Student: The target is an NHL repeat-containing protein from Rotaria sp. Silwood1: MSDAVYVADTWNNRIQKWSKNAQEGITVAGSSNGSYGYDAALLNNPVDIFVDTETGVLYIADTYNRRIQRWLPGALKGDTIVGGFDNDNPNTQMMIPVALTFDSEGNLFVTDINNHRVQKFALIDNTTCSSTSTGTLNILF

The starting nanobody is: QVQLVESGGGLVQPGRSLRLSCAASGYTISGDQVAWYRQAPGKQRELVASINFNGQTYYADSVKGRFTISRDNGKNTVYLQMNSLKPEDTAVYYCNVGLYNYWGQGTQVTVSS

In silico complex, binder last:
């Protein structure tokens, strides 16, 4: 496992990577100058990340853009794998994602504070989860 | 209990100006992102401008240089100054507040001779 630490620099709209002994982070998603935006190259108040340590792929709760974005290592922009403003999926419409994680089977779990629930999505490795056939309601405890 | 009330819309001639207001109650907007969206007949709602907690702004290309978003935290209010209005700016304008996705009822802007 890499010694690098990844942080959501939420108020600067970016994900920073800090290698062991680094004196400064490098921007690996979003804009290095802290600009927010709505397109695929920018983030808007990202509050959580998950790093696949085997592949280096980032999964980002891009909260104010109502989406989960996936960023491949070295990419200049991400892909929306869940949600997005004006998407057609009734389970992810108006989603406000604030946390995400994966289980041991590779399923994605997203905490959605607008709908007061955690949603589960089946995710194929390195592909967009275009719809959740089993993304379903769980009551938060 | 949270309310966003837009005002300042109306009928104006091309080239004129309007100033829209979005007054919030039940929620303090100074720590959040506030955005103006608009929806023209038969079109999807589109982002016009936004202002972040730290004063950074964003403008759609179609309004850059003509529209200015600003905030008065003392009045819990966000403004959209719309100059050099064009017929394509005709729409209902909505205010949106970020984290909890609050929306106002909208105010009509009509630009027509």
């Amino acid at each position: 496992m890499s010694d690098a630490v990844y942080v959501a620099d939420t108020w600067n709209n970016r994900i920073q990577k800090w290698s062991k002994n680094a004196q400064e982070g490098i921007t690996v998603a979003g804009s290095s100058n802290g600009s927010y935006g709505y397109d695929a190259a920018l983030l808007n108040n990202p509050v959580d990340i998950f790093v696949d340590t085997e592949t280096g792929v980032l999964y980002i709760a891009d909260t104010y853009n109502r989406r989960i974005q996936r960023w491949l290592p070295g990419a200049l922009k991400g892909d929306t794998i869940v949600g997005g403003f004006d998407n057609d999926n009734p389970n992810t419409q108006m989603m406000i994602p604030v946390a995400l994680t994966f289980d041991s089977e590779g399923n994605l779990f997203v905490t959605d504070i607008n709908n007061h629930r955690v949603q589960k999505f089946a995710l194929i490795d390195n592909t967009t989860c275009s719809s959740t056939s089993t993304g379903t309601l769980n009551i938060l405890f | 209990q949270v309310q966003l009330v837009e005002s300042g819309g109306g009928l104006v001639q091309p080239g004129r100006s309007l100033r829209l207001s979005c007054a919030a109650s039940g929620y303090t907007i100074s720590g959040d992102q506030v955005a103006w969206y608009r929806q023209a007949p038969g079109k999807q709602r589109e982002l016009v401008a936004s202002i972040n907690f730290n004063g950074q702004t964003y403008y759609a290309d179609s309004v850059k240089g003509r529209f200015t978003i600003s905030r008065d935290n003392g009045k819990n209010t966000v403004y959209l100054q719309m100059n050099s209005l064009k017929p394509e700016d005709t729409a209902v304008y909505y205010c949106n507040v970020g984290l909890y996705n609050y929306w106002g009822q909208g105010t009509q802007v009509t630009v027509s001779s």

How does it sit?

Tutor: All structures and binding changes here are computed, with no measurement to confirm them. Numbering is sequential along each chain, not an antibody scheme.

The site is mostly loops. The binder's CDR2 gathers around target Tyr36 and Tyr38, joined by Gln33 from CDR1. CDR3 meets target Tyr64, on a helix, and Arg66, on a strand, while the framework rests against target Tyr38 and Phe85.

Student: What do the substitutions F53W, G98P and L99E do?

Tutor: Binder Phe53 lies against target Trp11, the Gly98 backbone hydrogen-bonds to target Arg66, and Leu99 touches target Tyr64 and Ile113. With these changes, the modelled interface improves, making this variant the parent, the design that subsequent edits build on. Trp53 stays on target Trp11, Pro98 and Glu99 both meet target Tyr64, and Glu99 hydrogen-bonds to it as binder Asp32 lets go. The framework gains contacts with target Phe85 and Asp86. A broader ring and stiffer CDR3 may help, though the credit cannot be divided.

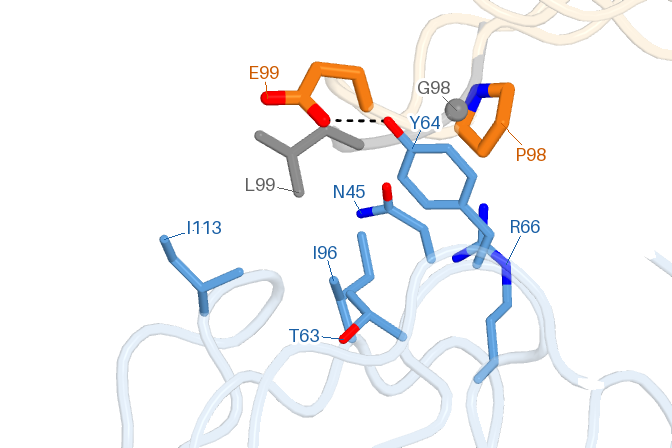
L99E and G98P near target Tyr64 and Arg66, with old side chains gray, new ones orange and target residues blue. Dashes in these pictures mark polar contacts in a single prediction; only those that persist from model to model count as bonds in the text.

Student: What about N52D, Y58F and P98Q?

Tutor: Binder Asn52 touches target Tyr36, Tyr58 covers target Tyr36 through Tyr38, and Pro98 leans on target Tyr64. Predicted binding is greatly reduced. Those contacts persist, and Gln98 adds hydrogen bonds to target Tyr38 and Arg66, but some framework contacts with target Phe85 and Asp86 disappear. Losing proline's rigidity or charging position 52 may outweigh the new bonds.

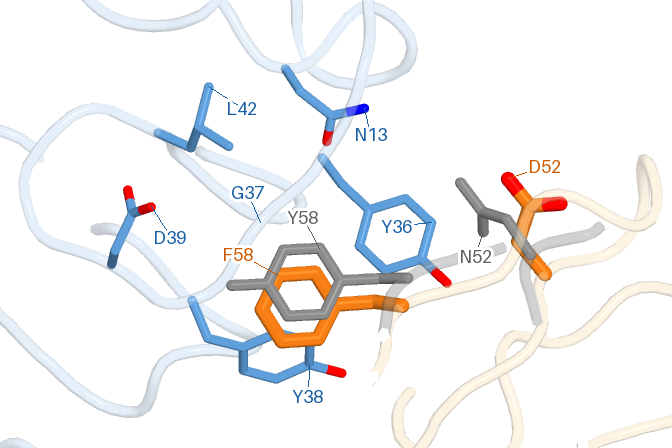
Y58F and N52D beside target Tyr36, Gly37 and Tyr38.

Student: And I51V, N52Q and Y58L, all in CDR2?

Tutor: Binder Ile51 grazes target Tyr36, while Asn52 and Tyr58 sit against that loop. This variant is expected to be a weaker binder. The replacements keep the same neighbors, but binder Gln33 loses its hydrogen bond to target Tyr38, and framework Gln44 shifts from target Asp86 to Gln93. Leucine may fit this aromatic patch less well than a flat ring.

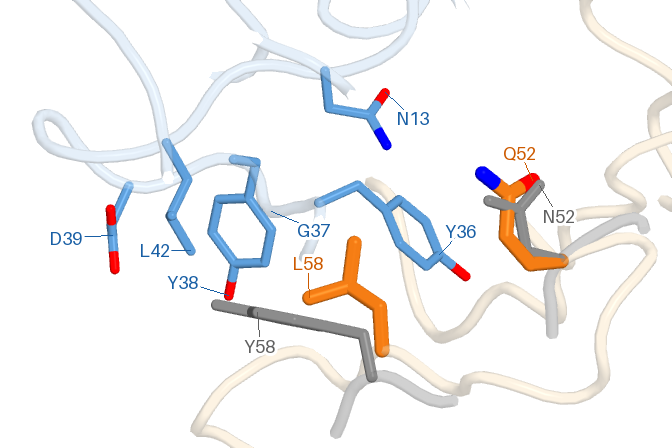
Y58L and N52Q beside target Tyr36, Gly37 and Tyr38.

Student: What happens with Y58F and N96E?

Tutor: Binder Tyr58 covers the target's Tyr36 loop, and Asn96, in CDR3, scarcely reaches target Arg66. Predicted binding is improved, and this becomes the parent. Phe58 keeps the same contacts without the hydroxyl, while Glu96 forms a salt bridge with target Arg66. That longer, negatively charged side chain is the likelier source of the gain.

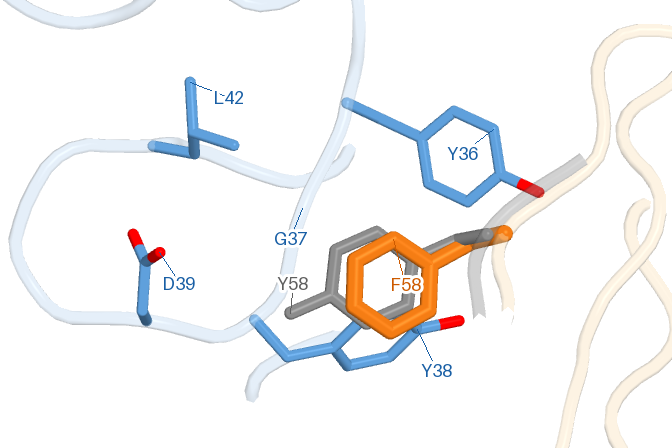
Y58F against target Tyr36, Gly37 and Tyr38.

Student: How do Q33S, E96N and N101G fare?

Tutor: Binder Gln33 hydrogen-bonds to target Tyr38 and Asn44, Glu96 makes the salt bridge, and Asn101 hydrogen-bonds to target Arg66 and Asn114. The modelled interface deteriorates sharply. No reliable placement emerges, so the new contacts are unknown, but shorter side chains plausibly fall short of these polar partners.

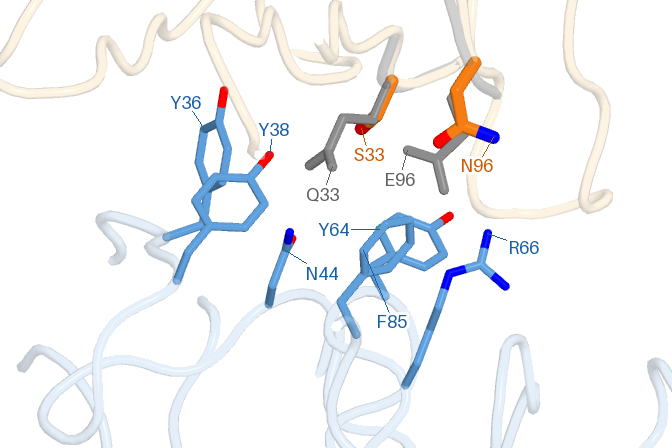
Q33S and E96N laid onto the parent's pose, near target Tyr38, Asn44 and Arg66.

Student: What of E96K, E99R and Y100K?

Tutor: Binder Glu96 and Glu99 engage target Arg66 and Tyr64 respectively, and Tyr100 brushes target Ile96. This is expected to be a much weaker binder, with no dependable pose. Lys96 would probably repel target Arg66, and the other positive charges may compound that.

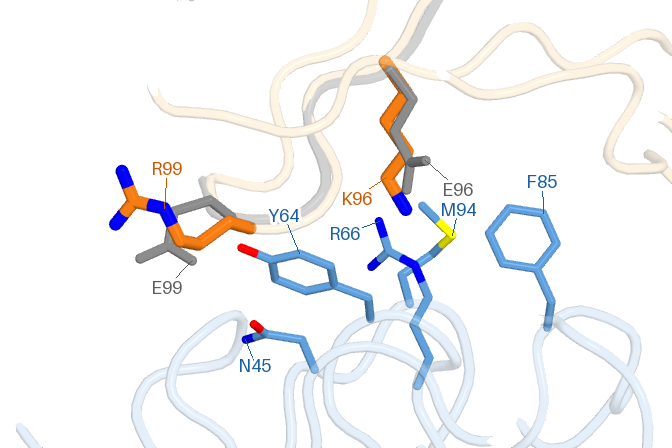
E99R and E96K overlaid on the parent's pose, near target Tyr64 and Arg66.

Student: And W53Y, Q56D and F58H?

Tutor: Binder Trp53 meets target Trp11, Gln56 skims target Gly34 through Tyr36, and Phe58 covers target Tyr36 through Tyr38. Predicted binding is essentially unchanged, so the parent stays. Tyr53 still contacts target Trp11 and hydrogen-bonds to its backbone, while Asp56 and His58 make backbone hydrogen bonds with target Tyr36. Positions 53 and 58 seem to accept different aromatic rings.

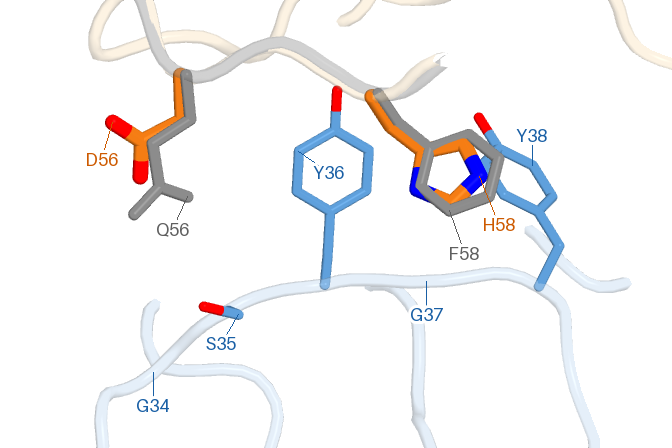
F58H and Q56D along target Gly34 through Tyr38.

Student: What do S50W and N101T do?

Tutor: Binder Ser50 hydrogen-bonds to target Tyr36 and Tyr38, and Asn101 to target Arg66 and Asn114. Predicted binding is severely reduced, and the binder cannot be placed with confidence. Tryptophan probably overfills the serine's space, though threonine may also disrupt the bonds at 101.

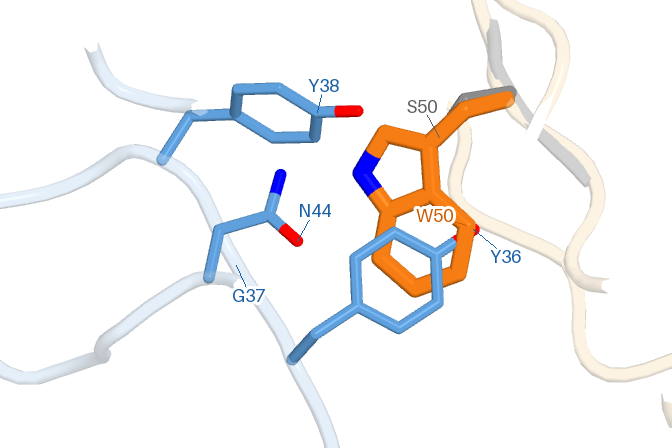
S50W laid onto the parent's pose, beside target Tyr36 and Tyr38.

Student: How about Q33L, E96N and P98G?

Tutor: Besides its hydrogen bonds, binder Gln33 nestles against target Tyr36 and Tyr64; Glu96 pairs with target Arg66, and Pro98 touches target Tyr64. The modelled interface deteriorates greatly, leaving the pose uncertain. Leucine's side chain cannot hydrogen-bond, asparagine lacks charge and glycine loosens loops, so each could contribute.

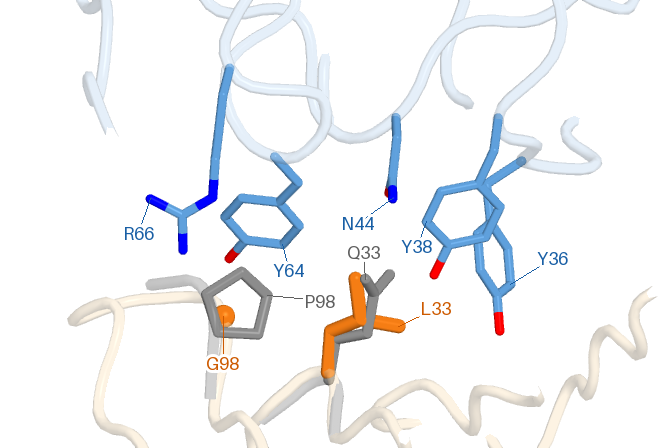
Q33L and P98G overlaid on the parent's pose, near target Tyr38, Asn44 and Tyr64.

Student: And E96N and P98G with E99L?

Tutor: These return CDR3 to its starting sequence, replacing the glutamate at target Arg66 and the pair on target Tyr64. A far weaker binder is expected. Asn96 and Gly98 hardly reach those partners, although Leu99 contacts target Tyr64 and Ile113. That hydrophobic contact apparently cannot replace the salt bridge and the proline's fit.

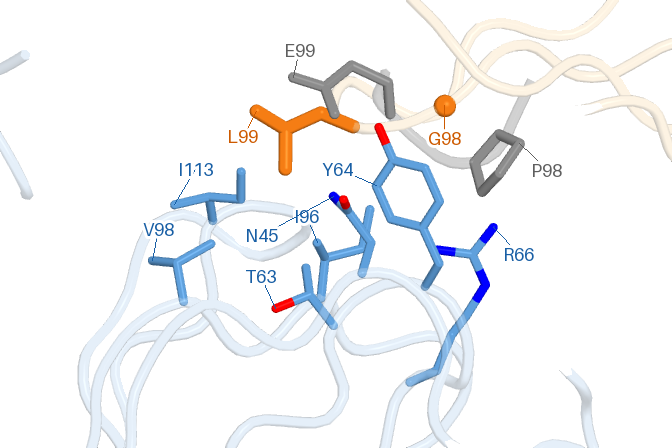
E99L and P98G near target Tyr64, Arg66 and Ile113.

Student: What follows from Y100H and N101Y?

Tutor: Binder Tyr100 only brushes target Ile96, whereas Asn101 bonds to target Arg66 and Asn114. Predicted binding is reduced. His100 remains peripheral, and Tyr101 spreads over target Arg66, Met94, Ile96 and Asn114 without either hydrogen bond. This spot seems to value polar pairing above bulk.

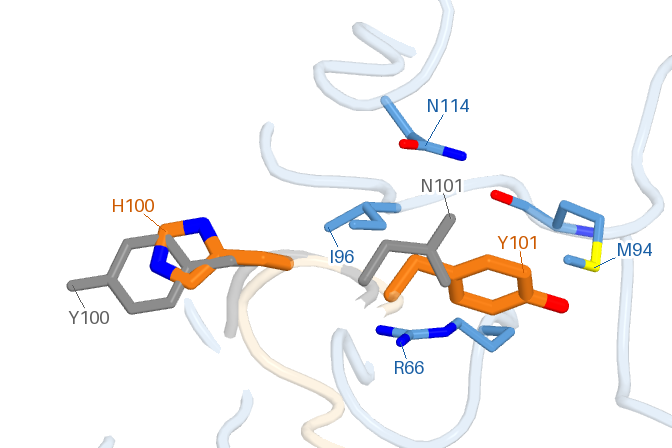
N101Y and Y100H near target Arg66, Met94, Ile96 and Asn114.

Student: What about Q33R, S50R and F58M?

Tutor: Binder Gln33, Ser50 and Phe58 all engage target Tyr36 and Tyr38. Here the modelled interface deteriorates severely, and no trustworthy pose remains. Two long, charged arginines probably crowd a closely fitted hydrogen-bond network.

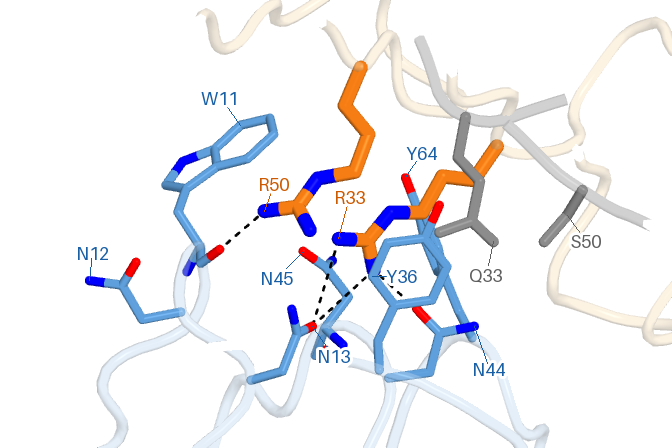
Q33R and S50R near target Tyr36, Asn44 and Tyr64.

Student: And I51F, E99R and N101Q?

Tutor: Binder Ile51 grazes target Tyr36, Glu99 bonds to target Tyr64, and Asn101 links target Arg66 and Asn114. The variant is expected to bind much more weakly. Without a reliable pose, contacts cannot explain why. Glutamine may be too long at 101, or either bulky replacement may distort its loop.

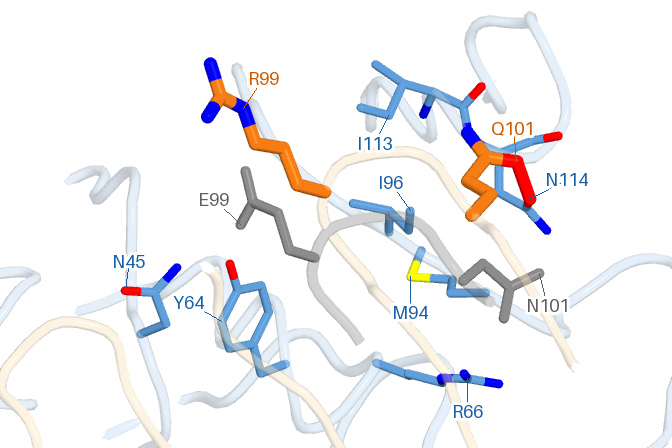
N101Q and E99R near target Tyr64, Arg66 and Asn114.

Student: How do F58Y and E99K compare?

Tutor: Binder Phe58 lies on the target's Tyr36 loop, and Glu99 both touches and hydrogen-bonds to target Tyr64. Predicted binding is about the same, and the parent is kept. Tyr58 covers the same residues, and Lys99 stays against target Tyr64 without the bond. Binder Asn101 also loses its bond to target Asn114. Neither bond appears essential, nor does a negative charge at 99.

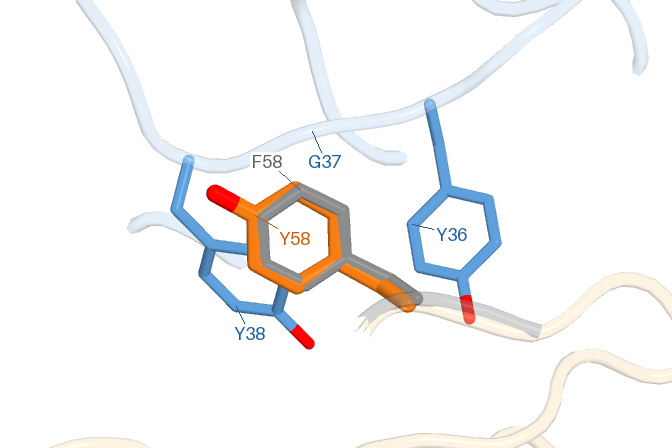
F58Y against target Tyr36, Gly37 and Tyr38.

Student: What if E96N and E99L are made with Pro98 retained?

Tutor: Again the outgoing glutamates engage target Arg66 and Tyr64. Predicted binding is greatly reduced. Leu99 still rests on target Tyr64, but Asn96 makes only glancing contact with target Arg66. Since position 99 tolerates lysine, the missing salt bridge is the likelier cause, though leucine may contribute.

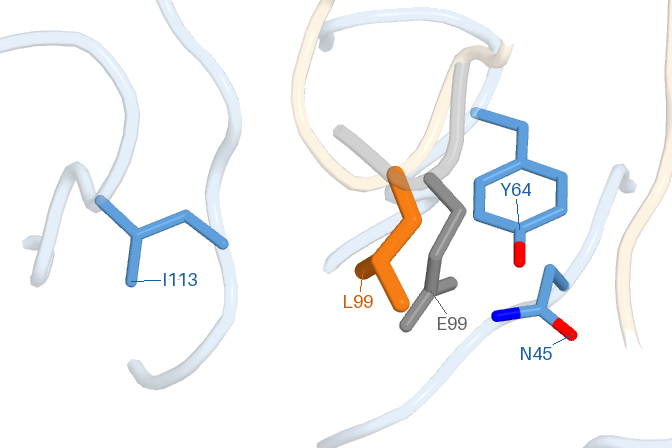
E99L near target Asn45, Tyr64 and Ile113.

Student: What do E99W and N101F do?

Tutor: Binder Glu99 hydrogen-bonds to target Tyr64, and Asn101 to target Arg66 and Asn114. The modelled interface deteriorates markedly. Trp99 contacts target Thr63, Tyr64 and Val98, and Phe101 contacts target Met94, Ile96 and Asn114. Those hydrogen bonds vanish, however, and framework Trp103 leaves target Phe85. Added hydrophobic surface seems a poor trade for engaging the arginine.

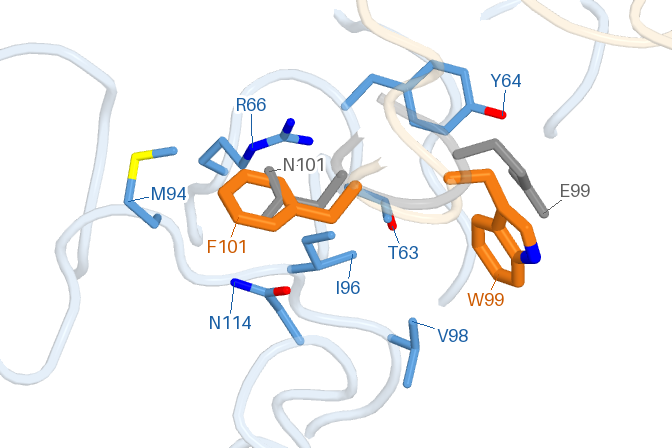
N101F and E99W near target Tyr64, Arg66, Met94 and Asn114.

Student: And N52R with P98R?

Tutor: Binder Asn52 rests on target Tyr36, and Pro98 on target Tyr64. This is expected to be a far weaker binder, with no convincing placement. Both arginines may be too large, and Arg98 would bring positive charge near target Arg66.

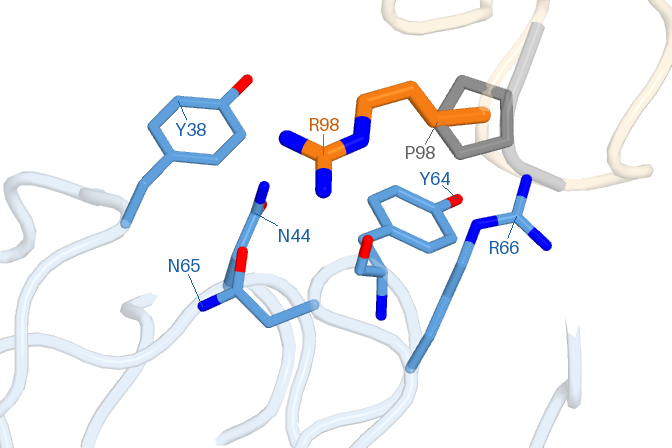
P98R laid onto the parent's pose, near target Tyr38, Tyr64 and Arg66.

Student: Which design comes out best overall?

Tutor: The one carrying F53W, Y58F, N96E, G98P and L99E. Its interface is confidently modelled, and predicted binding is greatly improved over the start: QVQLVESGGGLVQPGRSLRLSCAASGYTISGDQVAWYRQAPGKQRELVASINWNGQTFYADSVKGRFTISRDNGKNTVYLQMNSLKPEDTAVYYCEVPEYNYWGQGTQVTVSS

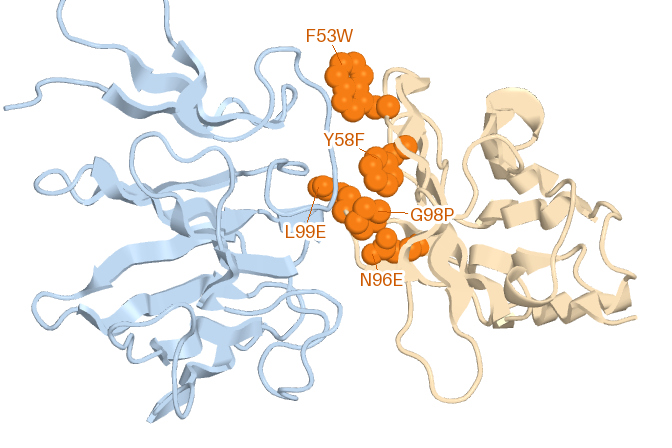
The final complex, with the target pale blue, the binder pale orange and side chains differing from the start as orange spheres.

Student: So what does this target want from a binder?

Tutor: The predictions favor polar partners for target Arg66: glutamate at binder position 96 for a salt bridge, and asparagine at 101 for a hydrogen bond. Against target Tyr64 they favor Pro98, with a long polar residue, glutamate or lysine, at 99.

Around target Tyr36 and Tyr38, they favor binder Gln33 and small Ser50 for hydrogen bonding, Asn52 alongside, and an aromatic ring at 58. Another ring at 53 suits target Trp11, while framework Tyr37, Arg45 and Trp103 hold target Phe85.

They disfavor losing the acid at binder position 96, large rings at 101, and bulky replacements at 33, 50, 52 or 98. Because every variant combines substitutions, these individual preferences remain inferences.